# Fitting a nanobody to an acidic helical surface

A lone phenylalanine, set among aspartates and glutamates, marked the helical site considered here. It belonged to the target, a nucleotidyltransferase domain-containing protein from Blautia, of which this sequence may be a single domain.

Target: MSKLMQDLIEEYVEAIKKIYGSHVRQIILYGSYARGDFRPDSDVDIMILVDMSDLELKAYAQQLSYMTYDFNMDNDLDIKPIAKSEEMESLF

Starting nanobody (VHH): QVQLQESGGGLVQAGGSLRLSCAASGNTAGIYRIGWYRQAPGKEREFVAAITLVGRTKYADSVKGRFTISRDNAKNTVYLQMNSLKPEDTAVYYCASGSQRYWGQGTQVTVSS

This is the structural model for those sequences.
Amino acid sequence: MSKLMQDLIEEYVEAIKKIYGSHVRQIILYGSYARGDFRPDSDVDIMILVDMSDLELKAYAQQLSYMTYDFNMDNDLDIKPIAKSEEMESLF
Amino acid sequence: QVQLQESGGGLVQAGGSLRLSCAASGNTAGIYRIGWYRQAPGKEREFVAAITLVGRTKYADSVKGRFTISRDNAKNTVYLQMNSLKPEDTAVYYCASGSQRYWGQGTQVTVSS
């Protein structure tokens, strides 16, 4: 992965942290970028694990969508985020 | 819902300076990018400058070296410092979100020779 792409992904991660704050538990790159078989036109698949309920998570969906759209348009990227409620209860 | 409010426009002589402000309110946490655009009478609206949440900037060629965009995230405010103003900088200046879904009402900048 190029230095430019690494810097862009790092900037996107900072934007995620501004949206979710201290609720962010993990941000995971997956798909072709995780396997290392990506092409210049590949989607950038990102999973965001947040410490909140599914109901609370809905309140952030529009902010994530608007931010991602802007970032993709500005940088000619196709980031595909999925935010998931962390089910890491005390049971596990 | 985001609301954007410009301020700081006015009349200034060529060579002078102005600082515009764009204050954002409402559900602002997801706004990645804020940009300045301008529209002179009878012309299409054109890009001036933009700043991202982390401070990365872009400028139109016509303003590079003269205008500086900055951001105060604690105040949800973006600034456009305009130096060495020219009569051709005369326009209504608007701030907008990066997706251009939200626009301010505009502030007039008039540069006299």
């Amino acid at each position: 992965m190029s230095k430019l792409m690494q810097d862009l992904i790092e900037e996107y991660v900072e934007a995620i942290k501004k949206i979710y704050g201290s609720h962010v538990r993990q941000i995971i790159l997956y798909g072709s970028y995780a396997r290392g078989d990506f092409r210049p036109d590949s989607d950038v698949d990102i999973m965001i694990l947040v410490d909140m309920s599914d109901l609370e998570l809905k309140a952030y969906a529009q902010q994530l969508s608007y931010m991602t759209y802007d970032f993709n348009m500005d940088n000619d990227l196709d980031i595909k985020p999925i935010a998931k409620s962390e089910e890491m209860e005390s049971l596990f | 819902q985001v609301q954007l409010q410009e301020s700081g426009g006015g009349l200034v002589q060529a060579g002078g300076s102005l600082r515009l402000s764009c204050a954002a309110s409402g559900n602002t946490a997801g706004i990645y990018r804020i940009g300045w655009y301008r529209q002179a009478p009878g012309k299409e609206r054109e890009f001036v400058a933009a700043i991202t949440l982390v401070g990365r900037t872009k400028y139109a060629d016509s303003v590079k070296g003269r205008f500086t965009i900055s951001r105060d995230n604690a105040k949800n405010t973006v600034y456009l410092q305009m130096n060495s103003l020219k009569p051709e900088d005369t326009a209504v200046y608007y701030c907008a979100s990066g997706s251009q879904r939200y626009w301010g009402q505009g502030t007039q900048v008039t540069v006299s020779s």

All structures and binding effects below came from computation, with nothing measured at the bench. Numbering runs sequentially along each chain and follows no antibody scheme. Every substitution was in the binder, and each mutant was compared with the baseline, meaning the best design up to that point.

## Mutant 1: p.Arg101Pro

Proline replaced Arg101 in CDR3, whose contacts were unknown because the starting design could not be placed reliably on the target. Predicted binding was essentially unchanged, and the substitution was not kept. With the mutant's placement also uncertain, this said little about the arginine's role.

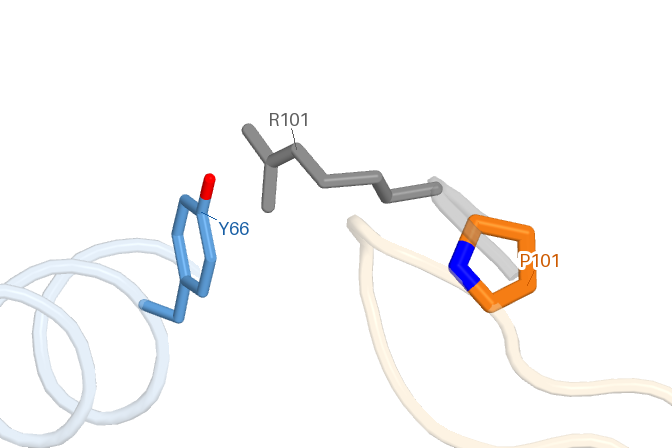
p.Arg101Pro near target Tyr66, with the old side chain in gray, the new one in orange and the target residue in blue. In every panel, a dashed line is a polar contact in that particular model; some don't hold up in repeat predictions, and the text doesn't count them.

## Mutant 2: p.Tyr32Phe, p.Val54Ile, p.Arg101Pro

The same proline was combined with removal of the Tyr32 hydroxyl in CDR1 and a slightly larger replacement for Val54 in CDR2. None of the original residues had established partners. The mutant was a poorer predicted binder and was dropped. It too lacked a dependable binding mode, so contacts could not explain the decline.

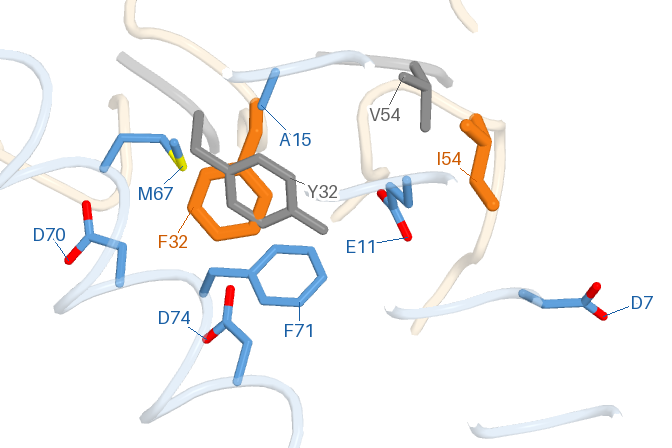
p.Tyr32Phe and p.Val54Ile among target residues including Glu11, Phe71 and Asp74.

## Mutant 3: p.Tyr32Arg

Binder Tyr32, still without assignable contacts, became a flexible, positively charged arginine. The predicted effect was negative, leaving the starting design as the baseline. No trustworthy complex emerged, which suggested that positive charge at this position was not enough to engage an acidic target.

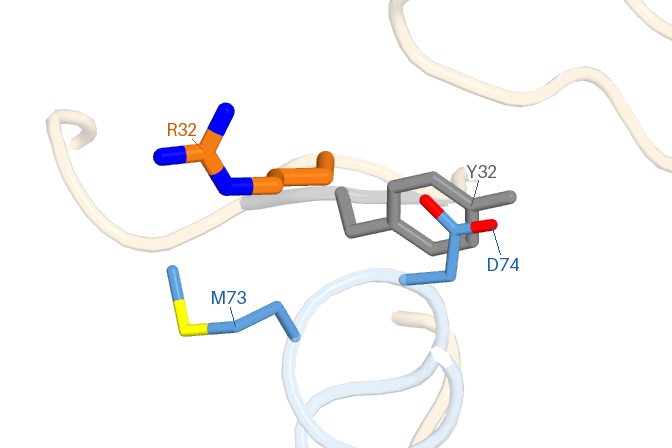
p.Tyr32Arg near target Met73 and Asp74, with the old binder superimposed on the new pose.

## Mutant 4: p.Val54Leu

Leucine took the place of Val54, a CDR2 residue with no defined partners. This substitution was expected to help, and it became part of the baseline.

The nanobody now had a credible position on the target. Its Leu54 lay against target Glu11 and Glu14 and made a backbone hydrogen bond to Glu11. Leucine branches farther from the backbone than valine, which may have let it reach the nonpolar stems of those glutamates without crowding the loop.

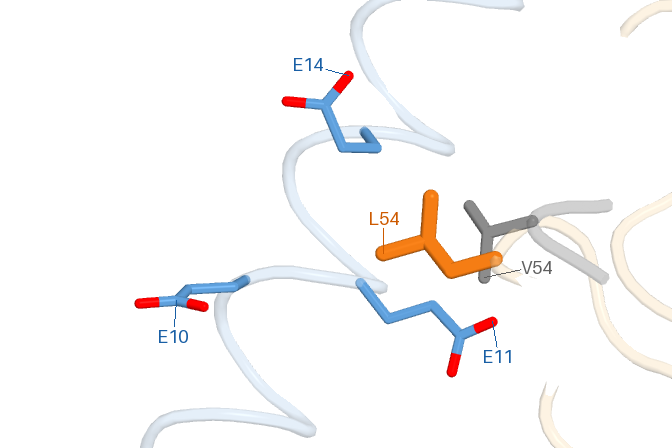
p.Val54Leu beside target Glu10, Glu11 and Glu14.

## Mutant 5: p.Gly30Leu, p.Tyr32Ser, p.Ser99Asp

In CDR1, Gly30 had grazed target Ile19, Gln63 and Met67, while Tyr32 had rested against target Glu11, Met67, Asp70, Phe71 and Asp74 and hydrogen-bonded to Asn75. Ser99 in CDR3 had contacted target Tyr69 and hydrogen-bonded to Asp70.

Replacing all three was expected to hurt badly, and the binding mode became uncertain. Plausible causes included crowding by leucine, loss of the aromatic ring and repulsion between the new aspartate and target Asp70, but they could not be separated.

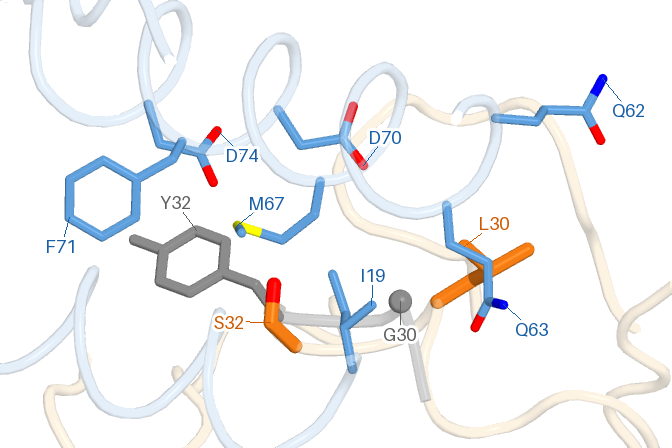
p.Tyr32Ser and p.Gly30Leu overlaid on the earlier design's pose, with target residues including Ile19, Met67 and Phe71.

## Mutant 6: p.Arg101Ile

Binder Arg101, here changed to isoleucine, had leaned on target Tyr66 and formed a salt bridge with Asp70. The result was a poorer predicted binder, so arginine stayed.

Ile101 touched target Tyr69 instead, and binder Asn27 and Tyr102 picked up target Gln63 and Tyr66, respectively. However, the salt bridge disappeared, as did the backbone hydrogen bonds from binder Ile31 to target Lys18 and from binder Leu54 to target Glu11. Binder Leu53 also lost target Glu14. The new packing apparently did not repay these losses.

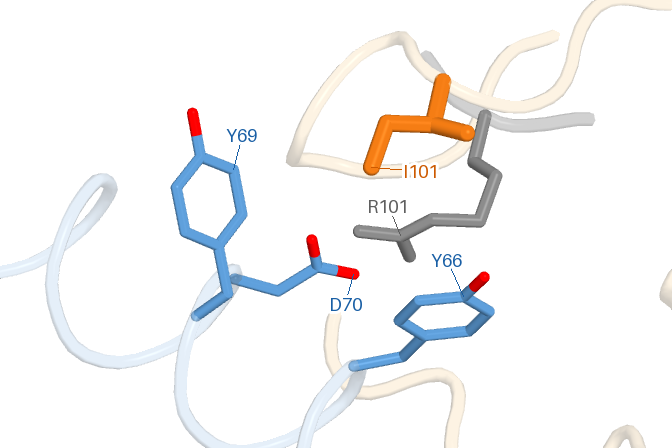
p.Arg101Ile with target Tyr66, Tyr69 and Asp70.

## Mutant 7: p.Thr52Ile

Thr52 in CDR2 had hydrogen-bonded to target Glu11. Swapping it for isoleucine had a strongly negative predicted effect and left no reliable complex. Isoleucine keeps threonine's branching but is larger and has no hydroxyl, so it probably pressed a nonpolar group against a carboxylate that needed a donor.

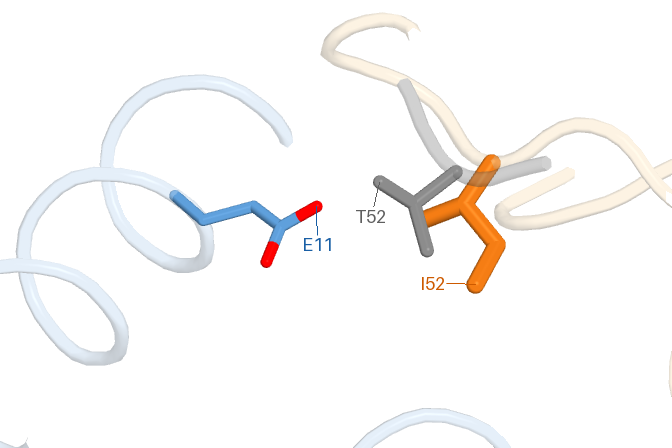
p.Thr52Ile next to target Glu11.

## Mutant 8: p.Ala29Ser, p.Ile34Met, p.Leu53Tyr

Binder Ala29 had lightly brushed target Lys18, Ile19 and Gln63, and binder Ile34 had no consistent partner. Leu53 in CDR2 had sat against target Glu14, Ala15 and Lys18, with a backbone hydrogen bond to Glu11.

The triple mutant was a far poorer predicted binder and could not be placed with confidence. Tyrosine may have been too large for the space over target Ala15, although either accompanying substitution could have contributed.

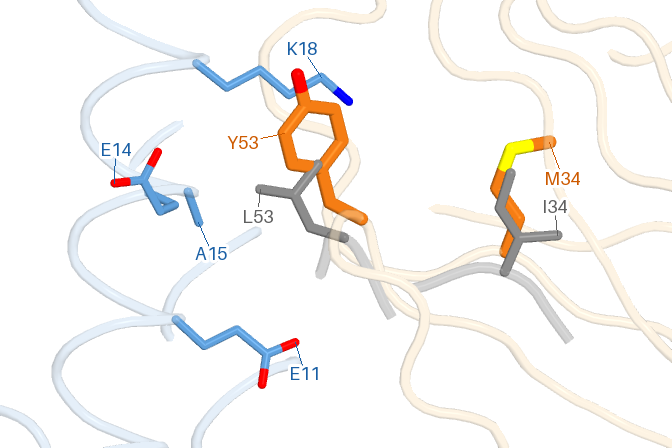
p.Leu53Tyr and p.Ile34Met with target Glu11, Glu14, Ala15 and Lys18.

## Mutant 9: p.Gly30Thr

This time binder Gly30, with its faint contacts to target Ile19, Gln63 and Met67, was changed alone. Threonine was expected to hurt severely, and the nanobody lost its defined placement. Glycine may have allowed a close approach or a backbone bend that threonine could not, so sparse contact did not imply spare room.

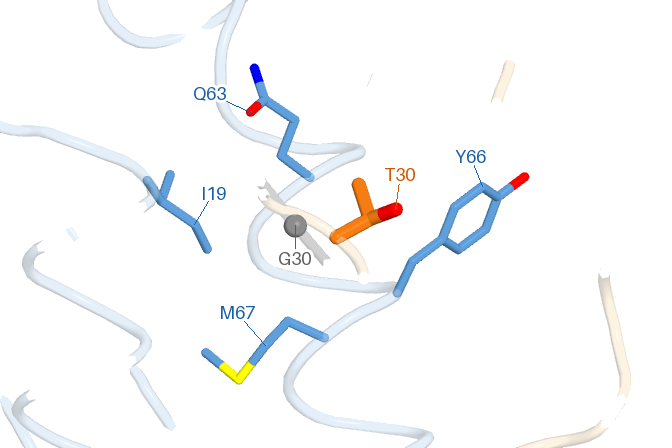
p.Gly30Thr near target Ile19, Gln63, Tyr66 and Met67.

## Mutant 10: p.Ile34Val, p.Leu53Tyr, p.Gln100Asn

Tyrosine again replaced binder Leu53, which had covered target Glu14, Ala15 and Lys18. It came with conservative changes at binder Ile34 and Gln100, neither in lasting contact with the target.

The predicted effect was sharply negative, with no convincing binding mode. Sharing p.Leu53Tyr with mutant 8 made that substitution the leading suspect, though it was not tested alone.

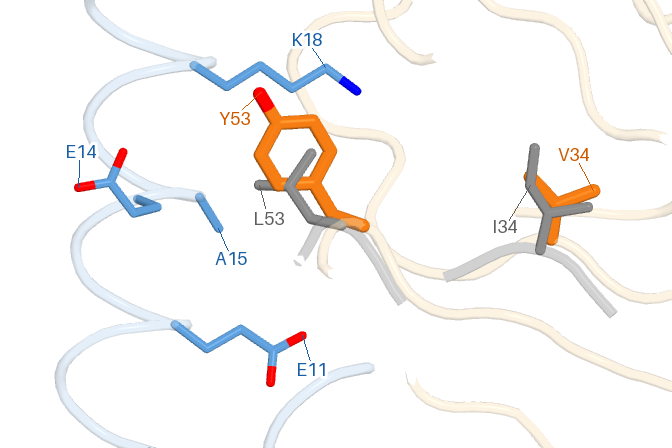
p.Leu53Tyr and p.Ile34Val with target Glu11, Glu14, Ala15 and Lys18.

## Mutant 11: p.Ala29Phe, p.Leu54Phe, p.Arg101Pro

Phenylalanines replaced binder Ala29, which had skimmed target Lys18, Ile19 and Gln63, and binder Leu54, which had engaged target Glu11 and Glu14. Proline replaced the arginine that had met target Tyr66 and Asp70.

Together they made a much poorer predicted binder whose contacts could not be trusted. Either ring might have crowded the interface, and proline could not preserve the salt bridge.

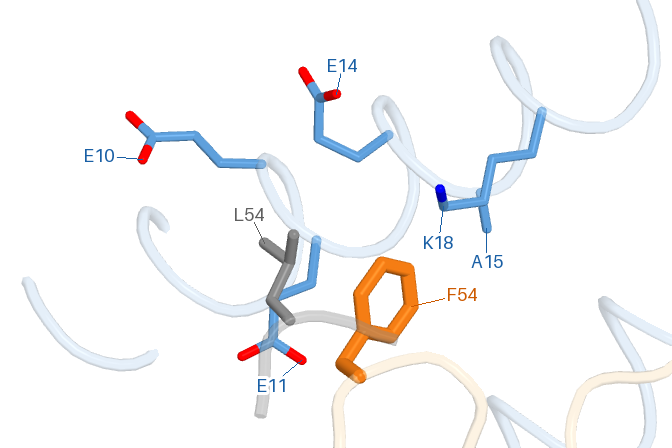
p.Leu54Phe among target Glu10, Glu11, Glu14, Ala15 and Lys18.

## Mutant 12: p.Leu54Trp

Binder Leu54, seated on target Glu11 and Glu14, was enlarged to tryptophan. This was expected to hurt considerably, and no dependable complex remained. The broad, rigid indole probably could not fit where leucine had while keeping the loop's backbone close to target Glu11.

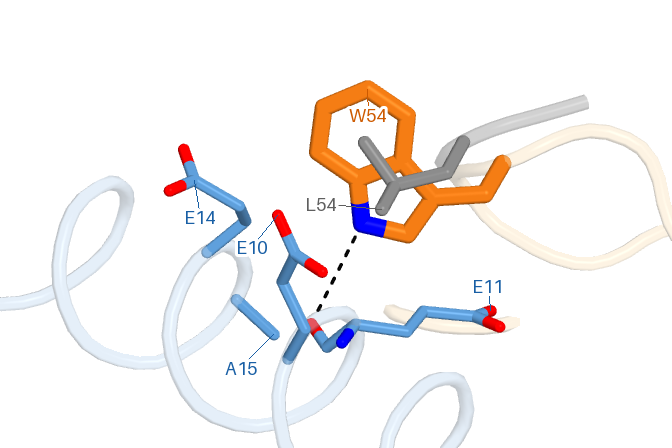
p.Leu54Trp beside target Glu10, Glu11, Glu14 and Ala15.

## Mutant 13: p.Gly30Ala, p.Ile31Asp, p.Arg56Tyr

In CDR1, Gly30 had only just reached the target, and the backbone of Ile31 had hydrogen-bonded to target Lys18. Arg56 in CDR2 had formed a salt bridge with target Glu11.

The combined predicted effect was heavily negative, and the placement became unreliable. Removing a positive charge while adding a negative one likely suited this acidic surface poorly, but losing the glycine could also have mattered.

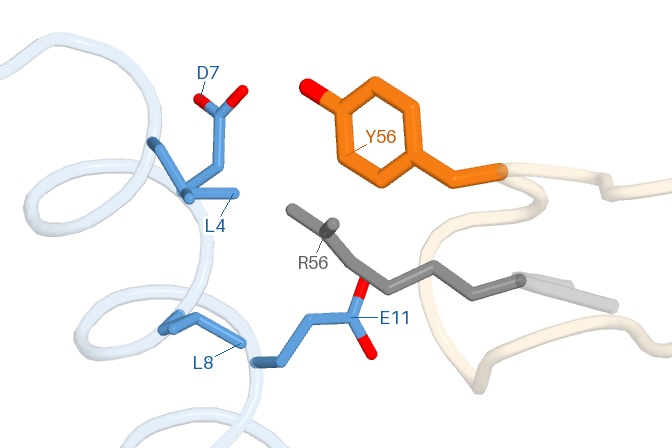
p.Arg56Tyr with target Leu4, Asp7, Leu8 and Glu11.

## Mutant 14: p.Tyr32Trp

The baseline still carried only p.Val54Leu. Its Tyr32, which had touched target Glu11, Met67, Asp70, Phe71 and Asp74 and hydrogen-bonded to Asn75, now became tryptophan. This mutant was a better predicted binder and took over as the baseline.

Trp32 nestled against target Phe71, Asp74 and Asn75 and hydrogen-bonded to Asp74. An indole offers both a wide aromatic face and an NH donor, a plausible match for a phenylalanine bordered by acids.

Elsewhere, target Glu10 gained packing from binder Leu54 and a salt bridge from binder Arg56, while binder Ser99 shifted its packing from target Tyr69 to Asp70. Target Lys18 lost its hydrogen bond to the binder's Ile31 backbone but also escaped the nearby like charge of binder Arg71. Some of the benefit may have come from this wider resettling.

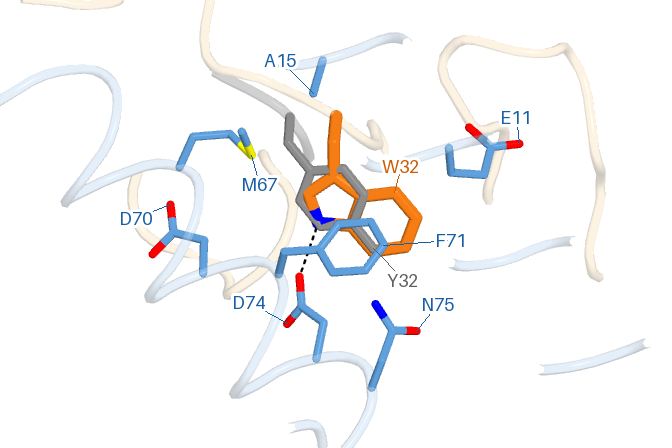
p.Tyr32Trp among target residues including Phe71, Asp74 and Asn75.

## Mutant 15: p.Leu54Phe

Phenylalanine alone replaced binder Leu54, which by now spanned target Glu10, Glu11 and Glu14 and retained its backbone hydrogen bond to Glu11. The predicted effect was strongly negative, with no secure placement. Alongside the tryptophan in mutant 12, this suggested that aromatic rings were too bulky or too rigid here.

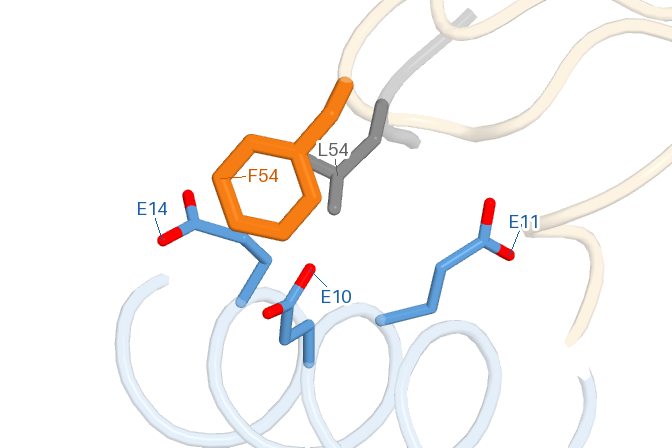
p.Leu54Phe next to target Glu10, Glu11 and Glu14.

## Mutant 16: p.Ala29Leu

Binder Ala29 had made only glancing contact with target Lys18, Ile19 and Gln63. Extending it to leucine produced a far poorer predicted binder without a clear binding mode. The position may have had room for little beyond a methyl group, consistent with the less interpretable serine and phenylalanine combinations.

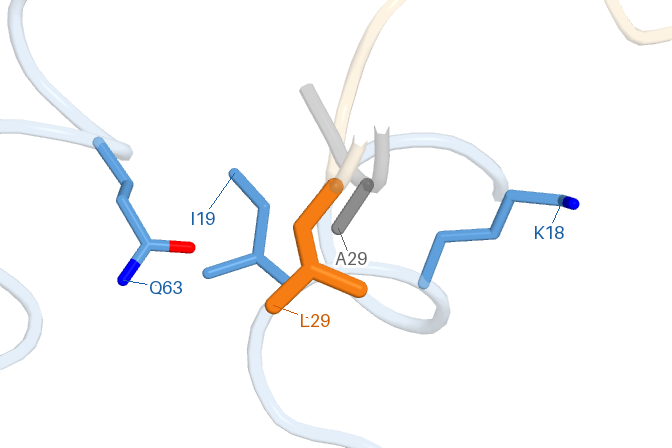
p.Ala29Leu near target Lys18, Ile19 and Gln63.

## Mutant 17: p.Arg33Lys, p.Gly55Asp, p.Ser99His

Arg33 in CDR1 had lain against target Asp74 and formed a salt bridge with it, whereas Gly55 in CDR2 had no regular partner. Ser99 in CDR3 had touched and hydrogen-bonded to target Asp70, with a backbone hydrogen bond to Asp74. The three substitutions together were expected to help, and all were kept.

Binder Lys33 preserved the salt bridge, and binder Asp55 made no persistent contact. His99 rested on target Asp70 and Met73 and hydrogen-bonded to Asp74 through both backbone and side chain. Binder Thr28 gained a backbone hydrogen bond to target Lys18, and binder Arg101 added packing against target Asp70. Histidine's mix of ring surface and polarity was a plausible explanation, but no substitution could be credited individually.

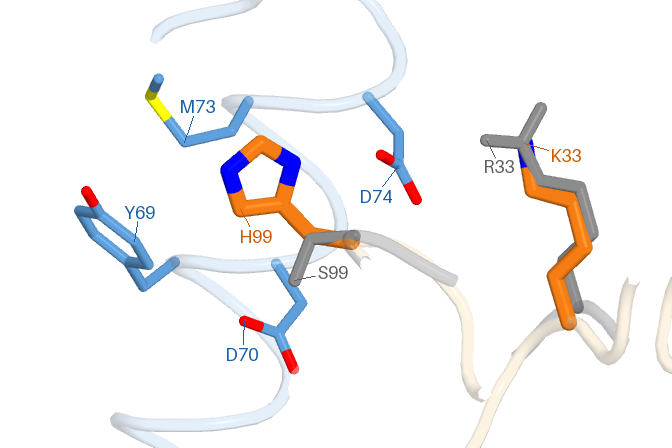
p.Ser99His and p.Arg33Lys with target Tyr69, Asp70, Met73 and Asp74.

## The best design and what the target favored

Mutant 17 was the best overall and a far better predicted binder than the start, with a confidently modelled interface. It carried p.Tyr32Trp, p.Arg33Lys, p.Val54Leu, p.Gly55Asp and p.Ser99His.

Final nanobody: QVQLQESGGGLVQAGGSLRLSCAASGNTAGIWKIGWYRQAPGKEREFVAAITLLDRTKYADSVKGRFTISRDNAKNTVYLQMNSLKPEDTAVYYCASGHQRYWGQGTQVTVSS

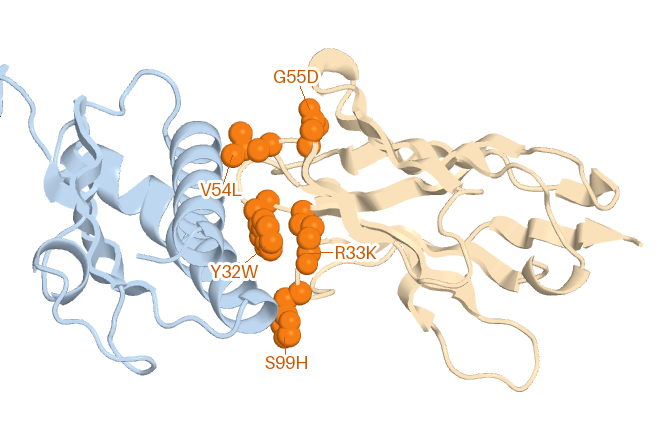
The whole final complex, with the target in pale blue, the binder in pale orange and side chains that differ from the start as orange spheres.

In CDR2, the predictions favored a mixed polar and aliphatic grip around target Glu11. Binder Thr52 supplied a hydroxyl, and binder Arg56 formed salt bridges with target Asp7, Glu10 and Glu11. Leucines at binder positions 53 and 54 covered target Ala15 and the stems of nearby charged residues, with the clearest evidence at 54.

On the other helix, they favored a large aromatic donor, binder Trp32, against target Phe71 and Asp74. Positive charges at binder positions 33 and 101 paired with target Asp74 and Asp70, respectively. Binder His99 also fitted there, although its support came from a combined mutant. Small residues at binder positions 29 and 30 appeared to suit the stretch of CDR1 whose backbone held target Lys18.

The predictions argued against enlarging binder positions 29 and 30, putting aromatic rings at 54 and probably 53, or trading the polar contacts at 52 and 101 for hydrophobic bulk.